Designing a minibinder against a bleomycin resistance protein

The binder covers a surface of the Ponticaulis bleomycin resistance protein made up of a short helix, its neighboring loops and the face of several strands. The starting binder has 74 residues and meets this surface with its N-terminal loop and its second and third helices. All structures and binding outcomes here are computed, and none has been measured.

Target sequence: MATPNLPSNDFDRTEAFYGSLGFETRYRDQGWMILKRGDLIIEFFPMKIDPTESWFSVCFRVDDLDKLRADFAKAPVPEELKPAMRFGNIKTEPHGIRLFYLSDPDGSLIRAIDNTYES

Starting binder: SSDLLAGFPAEDVAAIRKLLEEARKAGALDNAKSLQEVKNEVLAFYKRETGKDLSYEDRLLLKFIIMDIHNSNQ

Co-folded model of the target and the binder:
Amino acid sequence: MATPNLPSNDFDRTEAFYGSLGFETRYRDQGWMILKRGDLIIEFFPMKIDPTESWFSVCFRVDDLDKLRADFAKAPVPEELKPAMRFGNIKTEPHGIRLFYLSDPDGSLIRAIDNTYES
Amino acid sequence: SSDLLAGFPAEDVAAIRKLLEEARKAGALDNAKSLQEVKNEVLAFYKRETGKDLSYEDRLLLKFIIMDIHNSNQ
Repeated sequence: MATPNLPSNDFDRTEAFYGSLGFETRYRDQGWMILKRGDLIIEFFPMKIDPTESWFSVCFRVDDLDKLRADFAKAPVPEELKPAMRFGNIKTEPHGIRLFYLSDPDGSLIRAIDNTYES
Repeated sequence: SSDLLAGFPAEDVAAIRKLLEEARKAGALDNAKSLQEVKNEVLAFYKRETGKDLSYEDRLLLKFIIMDIHNSNQ
């Protein structure tokens, strides 16, 4: 298993954002945080970063993309964090690959990708 | 793809796309070799033309427009 590592300006804010999406805190101290939602595991490190300057990204590869999006769409994301979220619709790319995008409060891009396509 | 721009007002998207095209036509992007360099040159072009800095929200939008164009060219 390899896990993504993303920057966070504020672990409280990161924990609140991902927590609203159903992530649970598996570990946290002042220099490191691990959030988990089922098979999705993300690690965070403290870094002062301007979200407009960040090119960090991760993929969430899931077996049921529609369920993931529906769950995120109902999530109680804090109102002050919604403008930065950029919560996209599911799009089907050439070759049948399905995905949607969102961003976290620190400007990291999440690509949620459907593991399932026609075979 | 348009999904990267979800949640931004259409008029703001159009304004930032126009800024990007103006910078390109002026030759400001001719030596940019990365997405970060493209963004930096657009910001510098805007500062030269107007004397102002883009707002935080417009800088964020510019980043995602550049990403959207890059993804469309892949």

Each design is compared with the parent, meaning the best binder up to that point.

The first mutation, K39F, replaces a helix 2 lysine that forms a salt bridge with target Glu53, hydrogen bonds to the Thr52 backbone and rests against Trp55. The prediction is a loss in affinity. No reliable pose emerges, but phenylalanine can make neither polar contact, which may explain the loss.

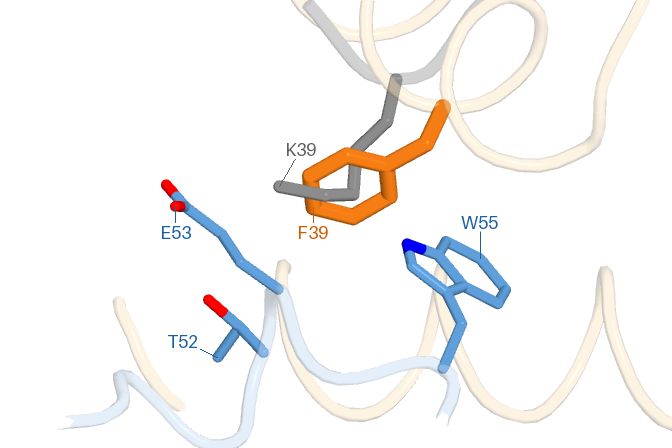
K39F beside target Thr52, Glu53 and Trp55, with the old side chain gray, the new one orange and target residues blue. Each close-up shows one of several predicted models, with close polar atoms joined by dashes; only those that persist from model to model count as bonds in the text.

N71Y changes a helix 3 asparagine that only grazes target Tyr101 and Arg111. With this mutation, binding is expected to increase greatly. The tyrosine hydrogen bonds to target Ser57 and lies against Leu109 and Arg111, so its ring probably fills space that asparagine leaves empty. Binder Asp68 and Ser72 also gain polar contacts with target Lys91, while Lys39 loses its bond to Thr52 and Tyr56 its contact with Pro51. This design becomes the parent.

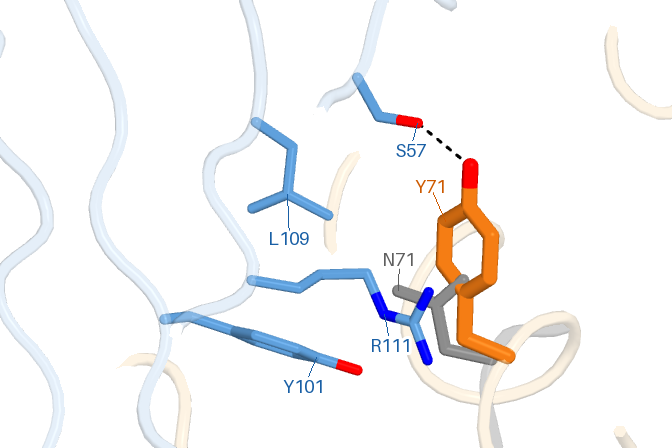
N71Y with target Ser57, Tyr101, Leu109 and Arg111, the old binder overlaid on the new pose.

K63R alters a helix 3 lysine that hydrogen bonds to the backbones of target Pro51, Ser54 and Gly107 and touches Thr52 and Trp55. The calculations strongly disfavor it, and the complex cannot be modelled with confidence. Arginine keeps the charge, but its broad, flat end may not fit where lysine's compact amino group reaches three backbone sites.

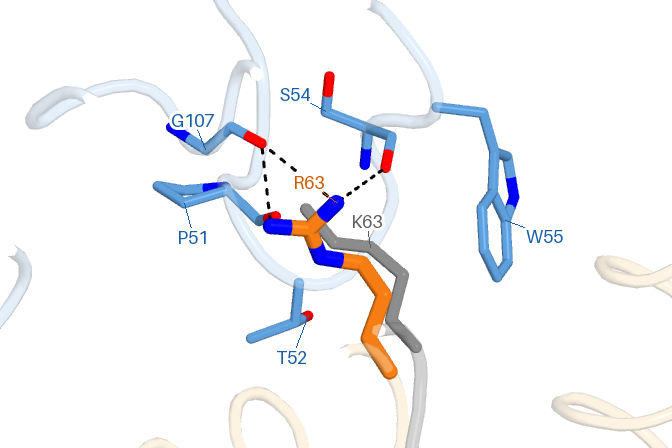
K63R with target Pro51, Thr52, Ser54, Trp55 and Gly107.

K39F is next made in the Tyr71 parent, where the lysine pairs with target Glu53 and touches Trp55. The predicted verdict is strongly destabilizing for binding. The ring packs against Thr52, Glu53 and Trp55, but the salt bridge is gone, as are the contacts of binder Gln36 with Glu53, Leu60 with Pro51 and Ser72 with Lys91. Packing appears to be a poor substitute for a charge partner here.

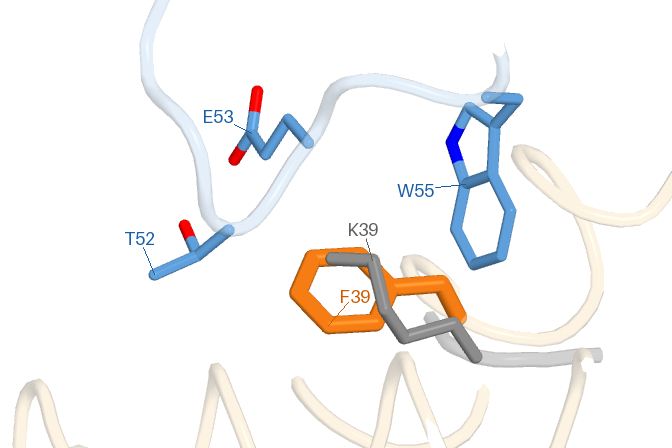
K39F in the Tyr71 background, with target Thr52, Glu53 and Trp55.

Y56F and I66Y come together in helix 3, where Tyr56 touches target Thr52 and Ile66 touches Trp55. The computed result is a large loss in affinity, with no dependable pose. Either the missing hydroxyl at 56 or crowding at 66 could be responsible, and the pair cannot be separated.

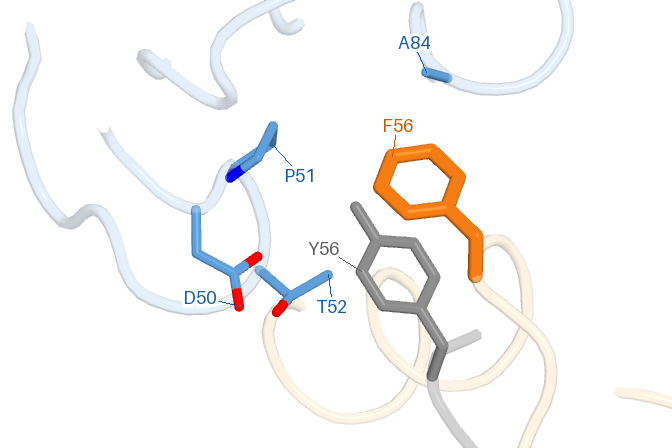
Y56F with target Asp50, Pro51, Thr52 and Ala84.

L4G removes a side chain in the N-terminal loop that lies against target Lys91 and Tyr101. Binding is expected to increase. Glycine only brushes target Gly88 and Tyr101, and binder Ser72 loses its bond to Lys91, so the contacts do not explain the gain. A more flexible loop may settle more easily. L4G is carried forward.

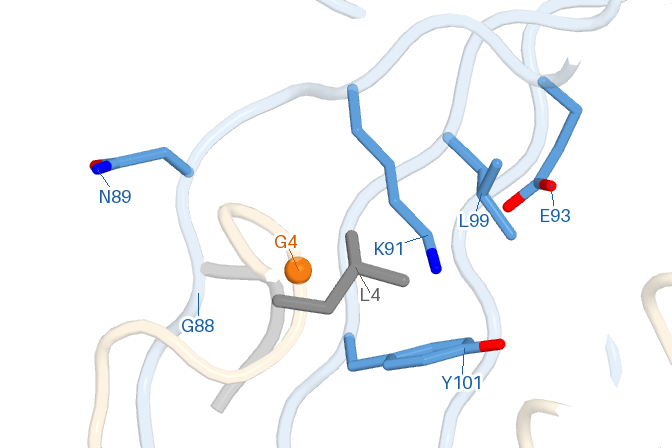
L4G near target Gly88, Asn89, Lys91 and Tyr101.

Q36R replaces a helix 2 glutamine that hydrogen bonds to target Glu53 and Trp55 and also packs against the tryptophan. The calculations disfavor complex formation. Arginine keeps the packing but loses both bonds and forms no salt bridge with Glu53, suggesting that the shorter amide has the geometry this spot needs.

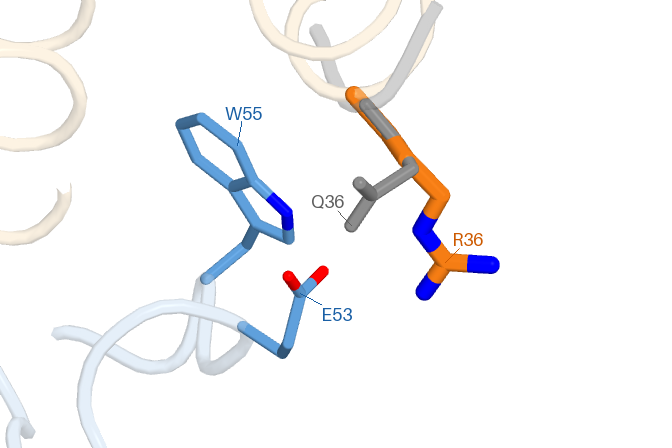
Q36R with target Glu53 and Trp55.

D3N removes the charge from a loop aspartate that skims target residues Gly88 through Lys91. It is predicted to be neutral for binding. Asparagine just reaches Asn89, and the charge seems to contribute little. The parent stays.

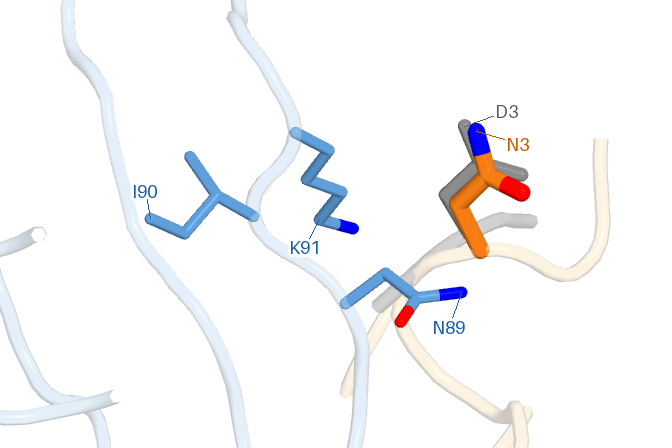
D3N with target Asn89, Ile90 and Lys91.

D3T puts a branched side chain in place of the same loosely contacting aspartate. The prediction is no real difference in affinity. Threonine only grazes target Lys91, again suggesting a peripheral position, and it is not kept.

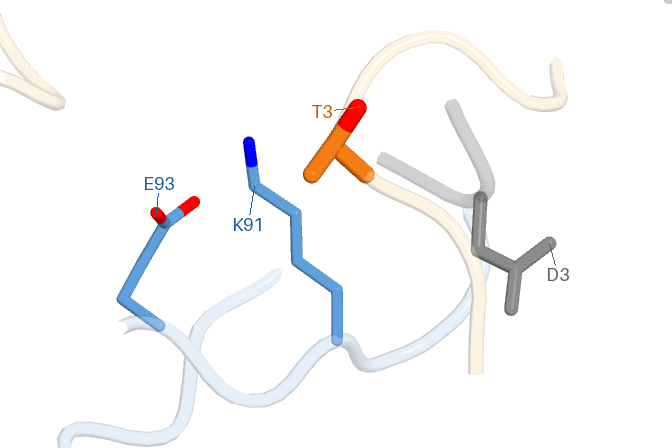
D3T with target Lys91 and Glu93, the old binder overlaid on the new pose.

L60E and K63M change two helix 3 residues: the leucine resting on target Pro51 and Thr52, and the lysine with three backbone hydrogen bonds. Binding is expected to decrease sharply. Glu60 forms a salt bridge with target Arg86, and Met63 packs against Glu53 and Trp55 without any of the lysine's bonds. Binder Lys39 regains its bond to Thr52, but Gln36 loses Glu53 and Phe64 loses Ser103. The missing backbone bonds are a plausible cause, although L60E may share the blame.

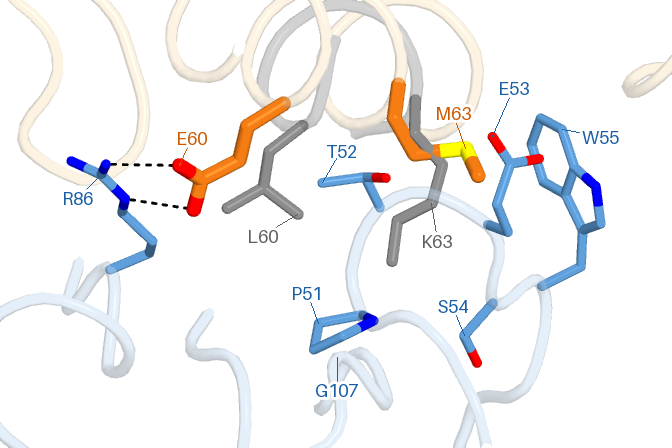
L60E and K63M with target Pro51, Thr52, Glu53, Ser54, Trp55, Arg86 and Gly107.

R59S shortens a helix 3 arginine that, in this parent, only leans on target Thr52. The calculations find it neutral toward complex formation. Serine still touches Thr52, and binder Lys39 gains packing and a backbone hydrogen bond there. The long, charged side chain seems dispensable, but the parent is unchanged.

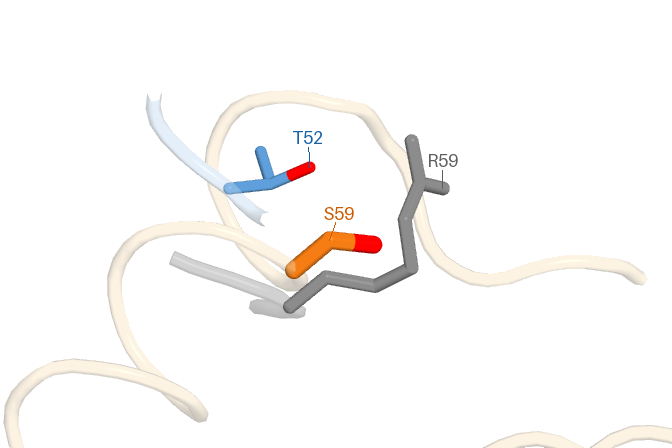
R59S with target Thr52.

K63L, on its own, replaces the lysine bonded to the backbones of target Pro51, Ser54 and Gly107. The predicted effect on binding is strongly destabilizing, and the pose is uncertain. Leucine has no side-chain hydrogen bond donor. Together with the arginine and methionine designs, this suggests that the site needs both lysine's amino group and its slender shape.

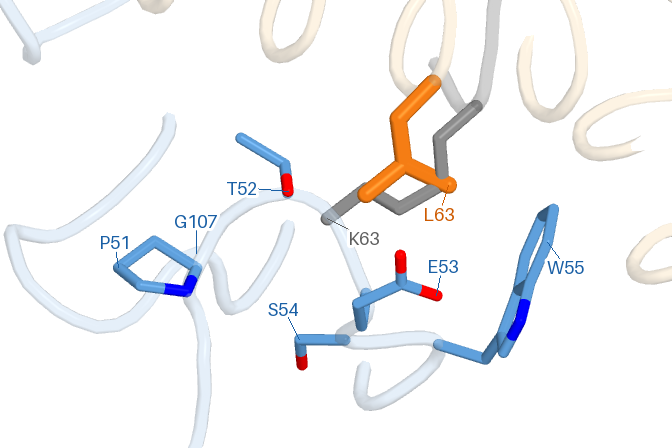
K63L with target Pro51, Thr52, Glu53, Ser54, Trp55 and Gly107.

S72A removes a hydroxyl near the end of helix 3 that now hydrogen bonds to target Glu93. The modelling points to a loss in affinity. Alanine makes only glancing contact with Glu93 and Pro94, so the lost bond is the likely reason.

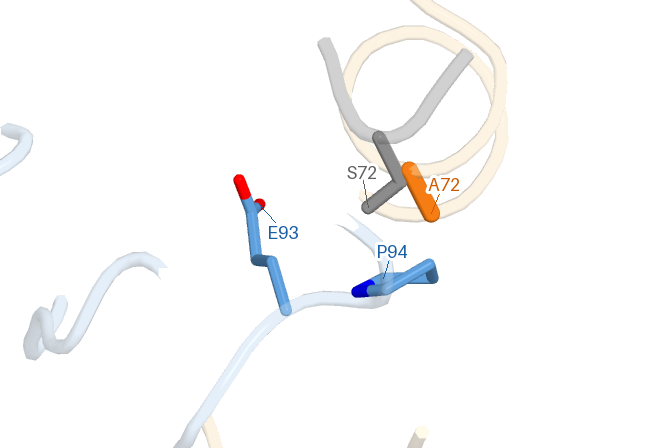
S72A with target Glu93 and Pro94.

E57D shortens a helix 3 glutamate that forms a salt bridge with target Arg86. Binding is expected to stay level with the parent. Aspartate keeps the bridge, so either length apparently serves, and the parent stands.

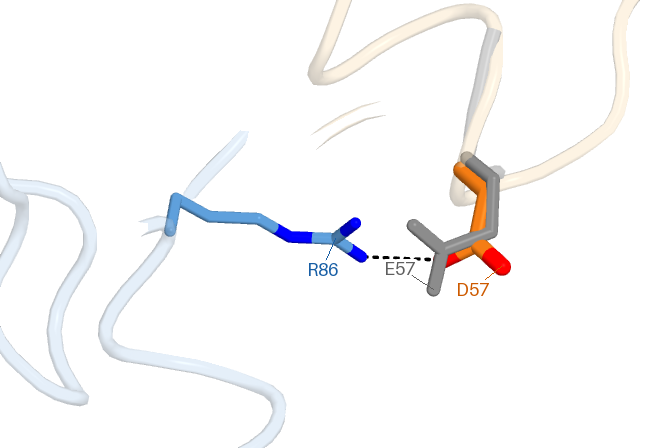
E57D with target Arg86.

L35M and D68E are made together. Leu35, in helix 2, rests on target Trp55. Asp68, in helix 3, pairs with target Lys91 and both bonds to and packs against Tyr101, but sits close to the like charge of Glu93. The calculations favor complex formation with this pair. Met35 stays on Trp55, while Glu68 keeps the Tyr101 packing and switches its salt bridge to Arg86, which binder Glu57 gives up. The pose shifts, and binder Leu5 gains a backbone hydrogen bond with target Ala73 and packs against Met85 and Phe87. Relief of the repulsion and the new loop contacts may both help, though neither mutation can be credited alone. Both enter the parent.

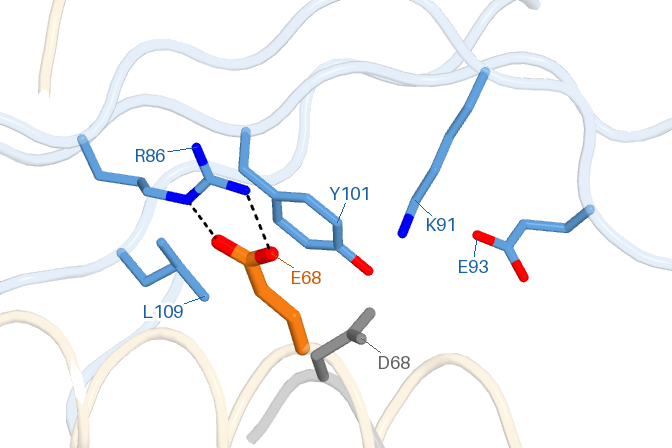
D68E with target Arg86, Lys91, Glu93, Tyr101 and Leu109.

A6E and F8M both fall in the N-terminal loop. Ala6 hardly reaches target Phe87, whereas Phe8 lies against Ala84, Met85 and Arg86 and shares a backbone hydrogen bond with Met85. The pair is predicted to be destabilizing for binding. Glu6 gains a salt bridge with target Arg69, plus packing and a backbone bond with Phe87, but Met8 retains only Arg86. As the pose shifts, binder Leu61 meets Arg86 and Glu68 pairs with Lys91, while Leu5 loses its hold on Ala73, Met85 and Phe87. The new contacts probably fail to repay those lost by Leu5 and Phe8, with each mutation's share unknown.

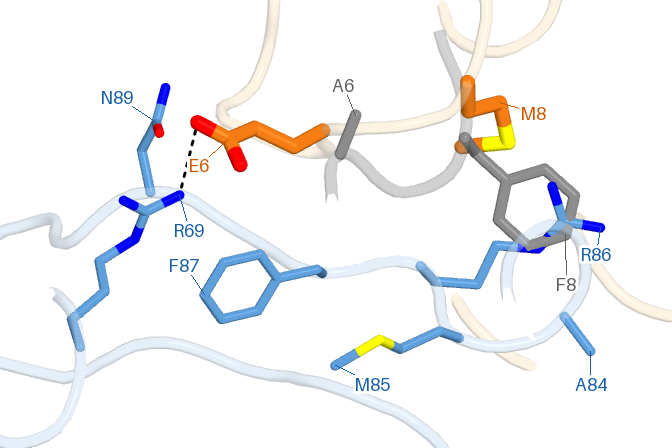
A6E and F8M with target Arg69, Ala84, Met85, Arg86 and Phe87.

The best design overall carries L4G, L35M, D68E and N71Y. It is predicted to bind far better than the starting binder, and its interface is modelled with confidence.

Final binder: SSDGLAGFPAEDVAAIRKLLEEARKAGALDNAKSMQEVKNEVLAFYKRETGKDLSYEDRLLLKFIIMEIHYSNQ

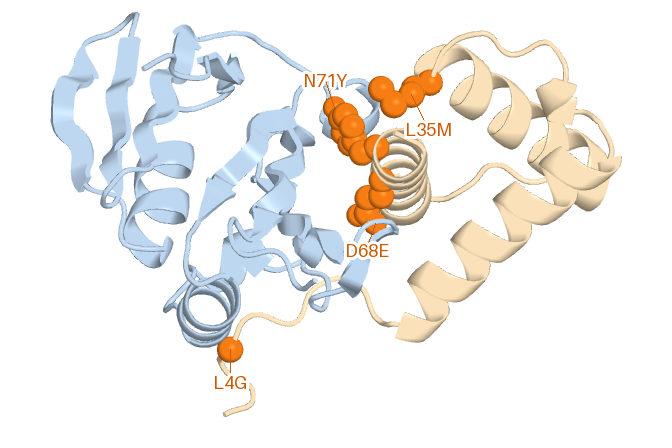
The final complex, with the target pale blue, the binder pale orange and side chains that differ from the start as orange spheres.

Against this target, the predictions favor a binder with lysine at 63 to bond to the target backbone at Pro51, Ser54 and Gly107, and with Lys39 and Gln36 as polar partners for Glu53. Nonpolar side chains at binder positions 35, 66 and 67 cover target Trp55, and Leu60 and Phe64 extend the packing toward Pro51 and Leu109. On the strands, the predictions favor tyrosine at 71 against Ser57, Leu109 and Arg111, and a hydroxyl at 72 for Glu93. In the N-terminal loop they favor glycine at 4, with Leu5 and Phe8 lying along target Ala84 to Phe87. Glu68, paired with target Arg86, is favored in combination with Met35.

Binder positions 3, 57 and 59 tolerate the substitutions tried. The changes the predictions advise against are replacing Lys63, even with arginine, trading the polar contacts at 36, 39 or 72 for packing alone, and dislodging the N-terminal loop.